# Designing a minibinder against an S23 ribosomal protein

The target is the S23 ribosomal protein from Bacteria candidate phyla, possibly a single domain of it.

Target sequence: MFDFEQFPVYQKSEHYYAQALKILSNPKIDKNLKDQLKRASLSIVLNIAEGAGKYAKNDKKNFYVISKGSVNECVAILRILKIEGLIAEESFKVCYDLLLEIAKMLSGLINSMIQGDNRK

Starting binder sequence: MTKEEELEYKRNLNIQYIYQLLGLMEAEFGENPEDLAAKAEAKALKKKANKSDDLDEVRAIKEEIKRLYLEHLAKVKARKAAQ

Here is the predicted structure of the unmutated complex.
């Protein structure tokens, strides 16, 4: 089992990705929005995995920051889909709650790289 | 990679796990006194882990925070089910 596979945020990001795939199956959604949501959703997962594998704290932080940015992008796209009436309120809520949890865990990871205690 | 670098890498993986648990607690626990107490206990344990150079100690703290998270989550779920 790779180190990143044990991370709660990685596991939750895969869970979110599975929910996003259900949304992406809607043929009424504009192709460009589908591609953007898929790319942003996959970016969350892949940047967590890559950051976990880096040795340098600054390298890890950079990937976790990119992942958190992709969380925001997913939220924005989902809100647009809601405005257009292309996503059910329940599906939006499920994805939104998962993304909020992922964002909080990513903030934790980023803080661990920035605030790291000076041990003596 | 040297032995010292490998130990620090593993220590840091456990620190990262701890910070993810704190993020989960922030997202899933509320602001009532019991929830705040659980968050404060976890935060105190995190501070101990950050000051430790001992991989075994950091691992033990991670497991304690994980246990605290799971036990309190069960209480939160039971409280919501009773509403």
């Amino acid at each position: 089992m790779f180190d990143f596979e044990q991370f709660p945020v990685y596991q939750k990001s895969e869970h979110y990705y599975a929910q996003a795939l259900k949304i992406l199956s809607n043929p009424k959604i504009d192709k460009n929005l589908k591609d953007q949501l898929k790319r942003a959703s996959l970016s969350i997962v892949l940047n967590i995995a890559e950051g976990a594998g880096k040795y340098a704290k600054n390298d890890k932080k950079n990937f976790y920051v990119i992942s958190k940015g992709s969380v925001n992008e997913c939220v924005a796209i989902l809100r647009i889909l809601k405005i257009e009436g292309l996503i059910a309120e329940e599906s939006f809520k499920v994805c939104y709650d998962l993304l909020l949890e992922i964002a909080k865990m990513l903030s934790g990871l980023i803080n661990s790289m920035i605030q790291g205690d000076n041990r003596k | 990679m040297t032995k010292e670098e490998e130990l620090e890498y593993k220590r840091n993986l456990n620190i990262q796990y701890i910070y993810q648990l704190l993020g989960l607690m922030e997202a899933e626990f509320g602001e009532n006194p019991e929830d705040l107490a659980a968050k404060a206990e976890a935060k105190a344990l995190k501070k101990k882990a950050n000051k430790s150079d001992d991989l075994d100690e950091v691992r033990a703290i991670k497991e304690e925070i994980k246990r605290l998270y799971l036990e309190h989550l069960a209480k939160v779920k039971a409280r919501k089910a009773a509403q």

The structures here are computed, so read every effect on binding as a prediction, not a measurement.

1. The mutation Q16E comes out ahead of the starting design in the prediction. In the binder's first helix, Gln16 rests against the target's Phe7, Lys60, Leu109 and Met113 and hydrogen bonds to Tyr64. Glutamate has nearly the same shape and keeps all of this, while its negative charge adds a salt bridge to Lys60, the likely source of the gain. This mutant becomes the incumbent, the design to beat.

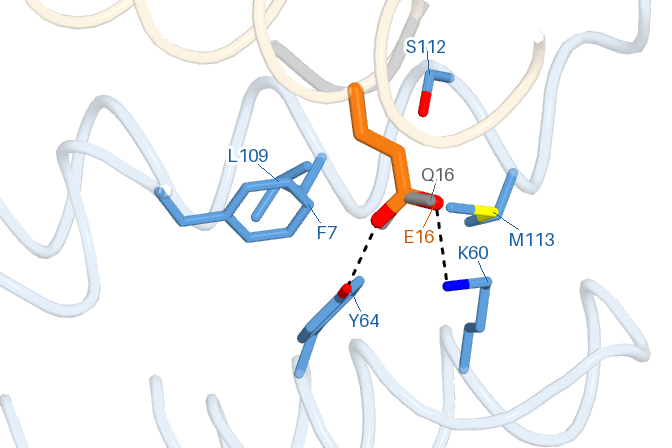
Q16E beside the target's Phe7, Lys60 and Tyr64, with the old side chain in gray, the new one in orange and target residues in blue. Here and below, any dashes link polar atoms that lie close in one sampled model; a bond that most other predictions lack is treated as absent in the text.

2. With Q20K, computed binding goes down sharply. The binder's Gln20, a helical turn along from Glu16, lies among the target's Phe7, Val9, Met105 and Leu109 and hydrogen bonds to the backbone of Val9. The lysine mutant cannot be placed reliably on the target, so its contacts are unknown. Burying a charge in such greasy surroundings is plausibly costly.

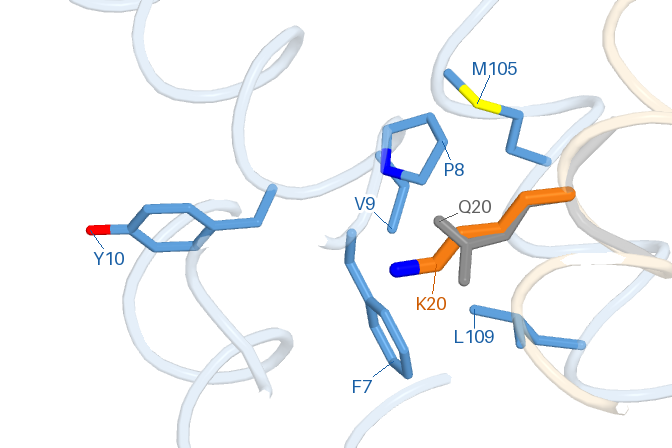
Q20K laid onto the earlier design's pose, near the target's Phe7, Val9, Met105 and Leu109.

3. Q20D and D53L together fall far behind the incumbent in the prediction. Asp20 still hydrogen bonds to the target's Val9 backbone, but the shorter, charged side chain loses Phe7 and Met105. In a binder loop, Leu53 gives up the salt bridge that aspartate made with the target's Arg119, and the binder's Glu8 loses its own bridge to that arginine. Either mutation could be responsible.

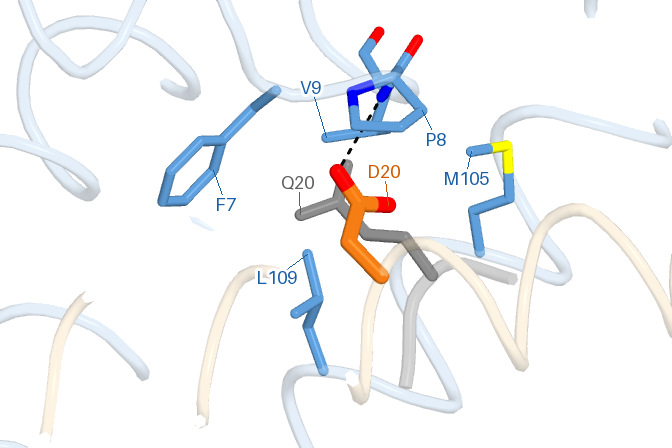
Q20D among the target's Phe7, Pro8, Val9, Met105 and Leu109.

4. Pairing Y9R with E16L sends computed binding steeply down. In the first helix, Tyr9 leans on the target's Tyr55 and hydrogen bonds to the Ala52 backbone; arginine trades both for a salt bridge to Asp3. Leu16 keeps the target's Phe7 and Leu109 but loses Met113, the Lys60 salt bridge and the Tyr64 hydrogen bond. Losing those polar partners is a reasonable suspect, though the two effects cannot be separated.

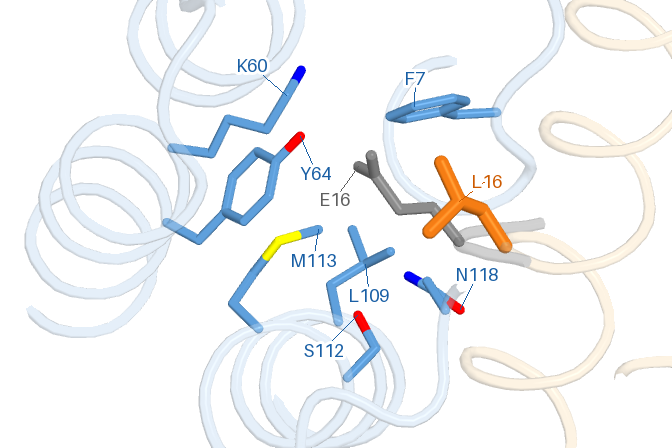
E16L with the target's Phe7, Lys60, Tyr64, Leu109 and Met113.

5. The mutant carrying R11W and Q20M comes out well behind in the prediction. The binder's Arg11 sits uneasily near the target's Arg119 but forms a salt bridge with Asp117, whereas tryptophan only grazes this loop. Met20 keeps the hydrophobic neighbors of glutamine and adds the target's Pro8, yet its side chain cannot make the hydrogen bond to Val9. Each mutation removes a polar interaction, and both may contribute.

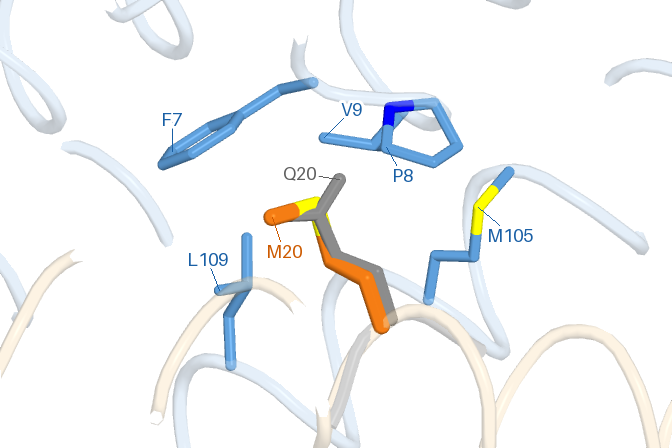
Q20M surrounded by the target's Phe7, Pro8, Val9, Met105 and Leu109.

6. Y9F leaves computed binding about level. Removing the hydroxyl costs the hydrogen bond to the target's Ala52 backbone, while the ring stays against Tyr55. That bond seems to be worth little, perhaps because water can stand in for it. The incumbent keeps Tyr9.

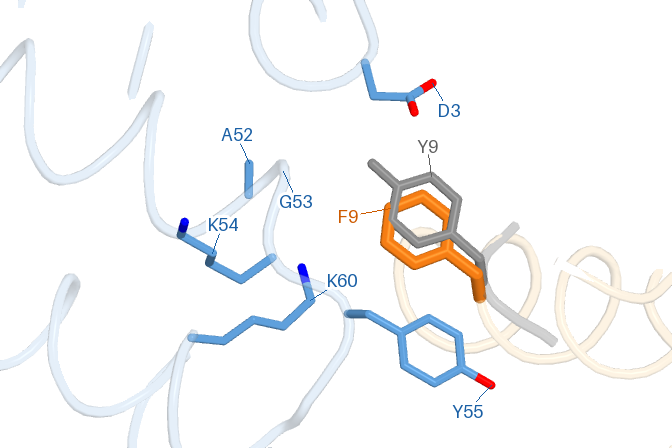
Y9F near the target's Ala52 and Tyr55.

7. Under L24V and D53N, computed binding goes down. Val24, in the first helix, touches the target's Glu101 and Met105 as leucine did, but the nearby binder residues Ala27 and Glu28 lose touch with Glu101. Neutral Asn53 merely brushes the target's Arg119, where aspartate formed a salt bridge. Looser packing, the missing charge or both could explain the drop.

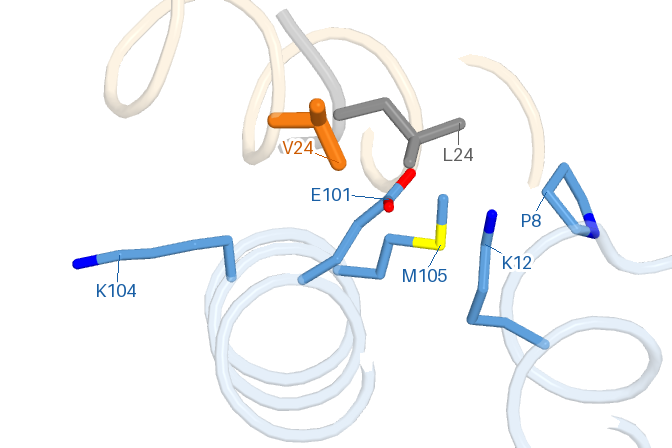
L24V beside the target's Glu101 and Met105.

8. E16I combined with A27P lands far behind in the prediction. No dependable binding pose emerges, so only general chemistry can guide us. Isoleucine cannot reproduce the polar bonds of Glu16 to the target's Lys60 and Tyr64. Proline, which lacks a backbone amide hydrogen, may distort the first helix where Ala27 meets the target's Glu101 and Lys104.

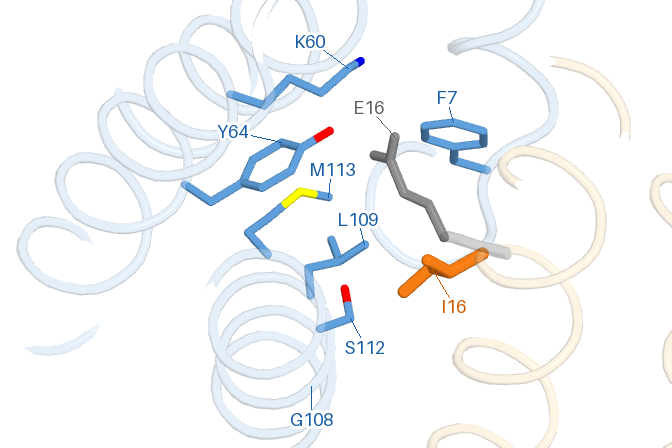
E16I with the target's Phe7, Lys60, Tyr64 and Leu109.

9. Computed binding drops a long way with L13G and Y17N. Both positions lie in the first helix, facing the start of the target chain. Leu13 covers the target's Asp3 and Phe7, while glycine scarcely reaches Phe7 and is also a poor helix former. Asn17 still meets the target's Pro8, but without a broad ring. The pair probably strips away too much nonpolar surface.

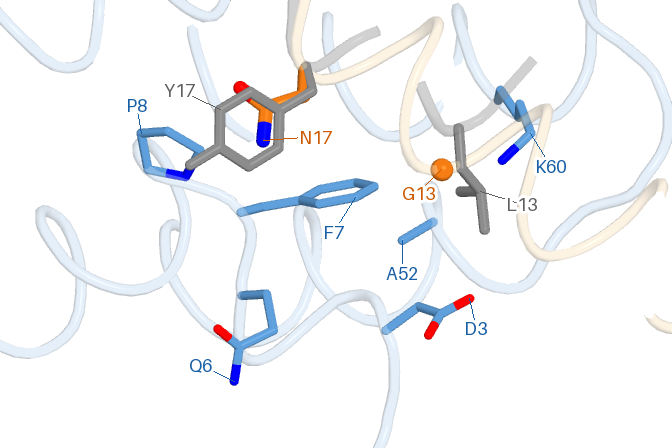
L13G and Y17N facing the target's Asp3, Phe7 and Pro8.

10. E8W plus Q20L also trails by a wide margin in the prediction. Trp8 exchanges the salt bridge between the binder's Glu8 and the target's Arg119 for contact with Lys120. Leu20, like methionine, fits among the target's hydrophobic residues but has no hydrogen bond to Val9. Every replacement of Gln20 so far has fared badly, which suggests that the site wants reach, neutrality and hydrogen bonding together, although only lysine was tested alone.

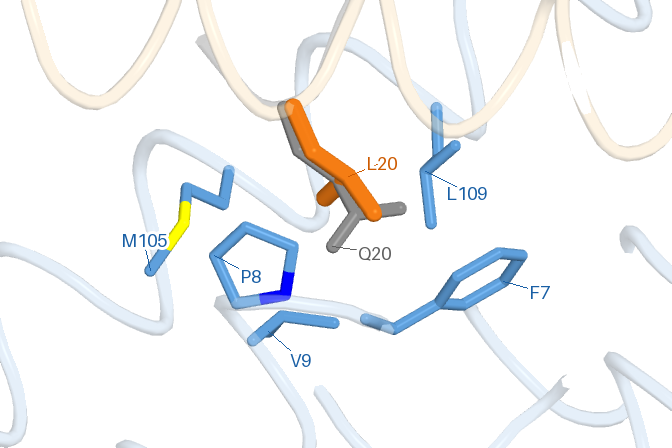
Q20L among the target's Phe7, Pro8, Val9, Met105 and Leu109.

11. Y17A by itself takes computed binding far down. The binder's Tyr17 lies against the target's Pro8, whereas alanine makes only glancing contact with Phe7 and Pro8. Aromatic rings pair well with the face of a proline, and this lone mutation suggests that the ring matters greatly. Its loss may also account for part of the decline in mutant 9.

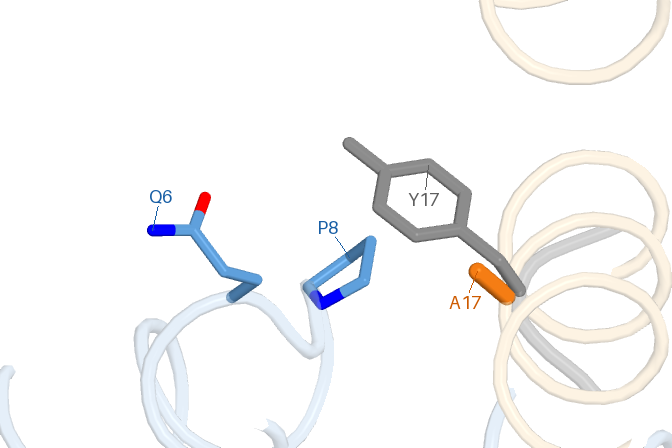
Y17A next to the target's Gln6 and Pro8.

12. With L24F and S52E, the design comes out far behind in the prediction. Phe24 keeps the target's Glu101 but loses Met105, and the binder's Ala27 and Glu28 again come away from Glu101. In the binder loop, Glu52 only skims the target's Arg119, just as serine did. A poorly fitting ring is the more visible explanation, though it is not isolated.

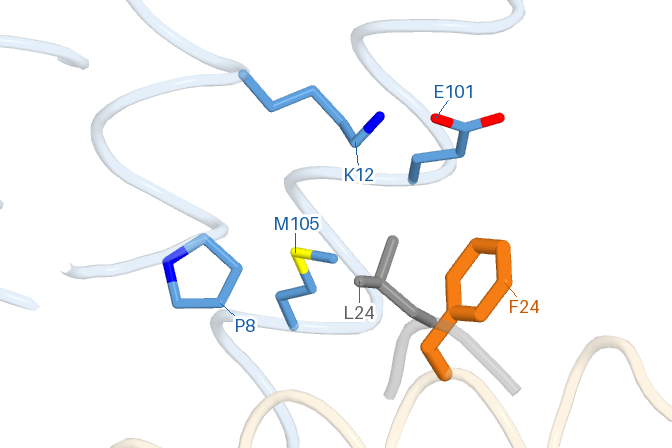
L24F near the target's Pro8, Glu101 and Met105.

13. A27V and K47E move computed binding up. Val27 meets the target's Glu101 and Lys104 as alanine did, with more nonpolar surface to offer. In the second helix, Lys47 has no lasting contact with the target, while glutamate just reaches Asn118. The binder's Glu28 also loses contact with the like-charged Glu101. These modest shifts do not reveal which mutation helps, and both pass into the new incumbent.

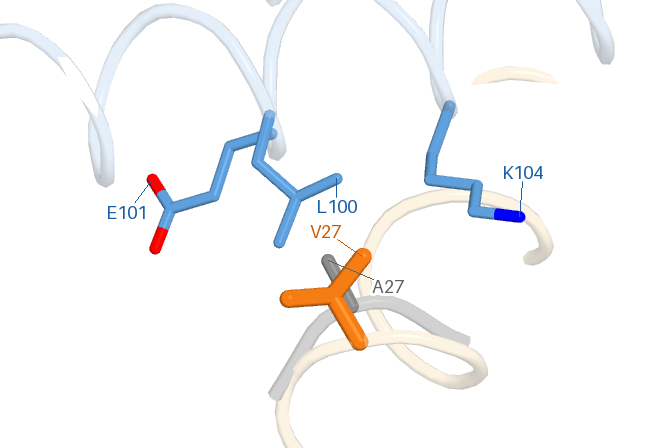
A27V against the target's Leu100, Glu101 and Lys104.

14. The combination of E28H and K39M comes out ahead in the prediction. Glu28, late in the first helix, holds a negative charge near the target's Glu101. Histidine removes that repulsion, settles against Glu101 and hydrogen bonds to it. Position 39, in the second helix, stays clear of the target as either residue. His28 is therefore the likelier contributor, though it is not tested alone, and the incumbent now carries both mutations.

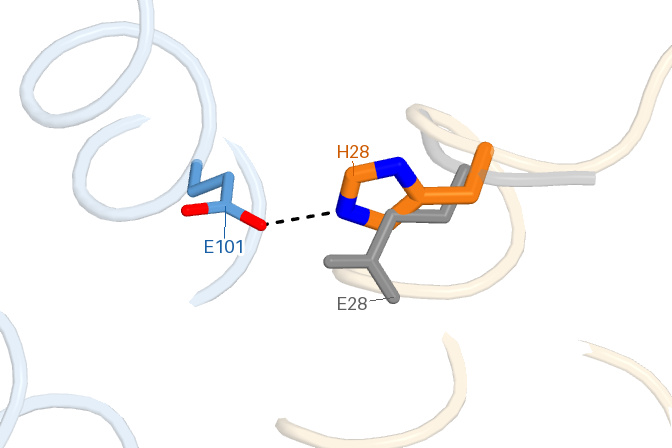
E28H with the target's Glu101.

15. For Y9K with R11F, computed binding goes down. Lys9 forms a salt bridge with the target's Asp3, but gives up the tyrosine's hydrogen bonds to Asp3 and Ala52 and its contact with Tyr55. Phe11 stays against the target's Arg119 without the clash of like charges. However, the binder's Glu8 and Asn50 lose their bonds to Arg119, and Lys51 leaves Asn118, so a weaker hold on that loop may outweigh the benefits.

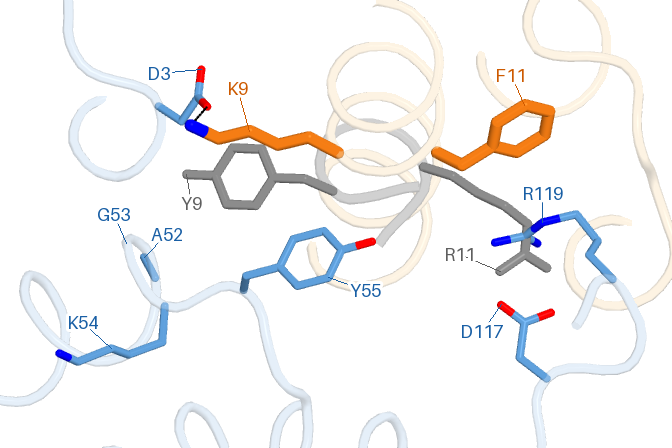
Y9K and R11F with the target's Asp3, Tyr55, Asp117 and Arg119.

16. Y9S finishes roughly even with the incumbent in the prediction. Serine drops the hydrogen bonds to the target's Asp3 and Ala52 but still touches Tyr55, which the binder's Glu5 now contacts too. Together with Y9F, this implies that neither those bonds nor the ring is essential. Tyr9 stays.

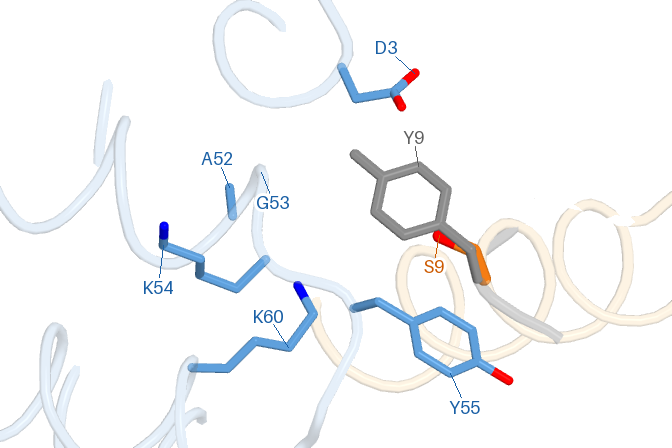
Y9S near the target's Asp3, Ala52 and Tyr55.

17. Y17A, this time with K51Q, pulls computed binding sharply down. Ala17 again hardly reaches the target's Phe7 and Pro8, and a new contact between the binder's Leu21 and Pro8 does not make up for it. In the second helix, Gln51 loosens the contact that lysine had with the target's Asn118. Given mutant 11, losing the tyrosine is probably enough to explain the result.

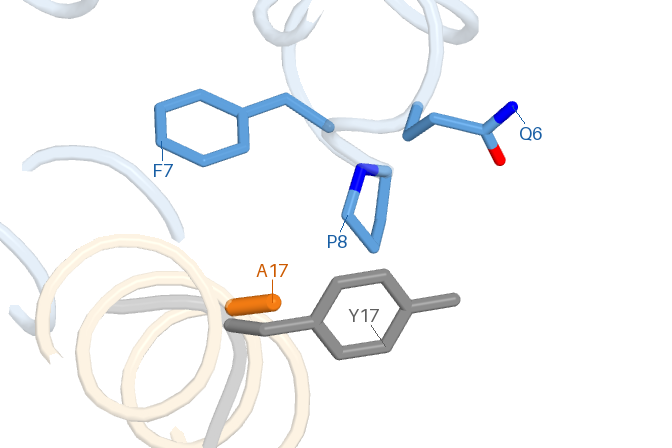
Y17A beside the target's Gln6, Phe7 and Pro8.

The best design overall is mutant 14, which carries Q16E, A27V, E28H, K39M and K47E. It comes out far ahead of the starting design in the prediction, and its interface is modeled with confidence.

Final binder sequence: MTKEEELEYKRNLNIEYIYQLLGLMEVHFGENPEDLAAMAEAKALKEKANKSDDLDEVRAIKEEIKRLYLEHLAKVKARKAAQ

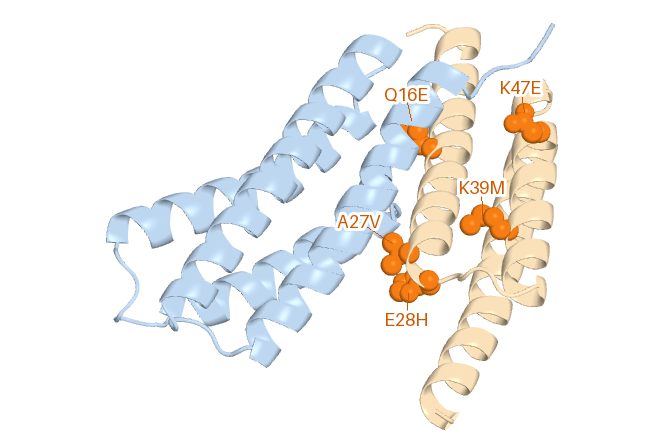
The whole final complex, with the target in pale blue, the binder in pale orange and the side chains that differ from the start as orange spheres.

For this target, the predictions favor a helix that combines nonpolar packing with well-placed polar groups. The clearest preferences are at the binder's positions 16, 17 and 20: glutamate to pair with the target's Lys60 and Tyr64, an aromatic ring to cover Pro8, and glutamine to lie among Phe7, Met105 and Leu109 while bonding to the Val9 backbone. Position 9 is more forgiving, accepting phenylalanine or serine.

Evidence from paired mutations is less certain. It favors leucines at binder positions 13 and 24, against the target's Phe7 and Met105 respectively, along with Val27 and a hydrogen bond donor such as His28 facing the target's Glu101. It also supports keeping the binder's acidic Glu8 and Asp53 near the target's Arg119. In the final model, the binder's Glu47 and Asn50 add hydrogen bonds to the same target loop.

The predictions argue against shrinking the binder's Tyr17 or putting a charge at position 20. More tentatively, they discourage purely hydrophobic side chains at 16 or 20, resizing Leu24, an acid facing the target's Glu101, and glycine or proline within the binding helix.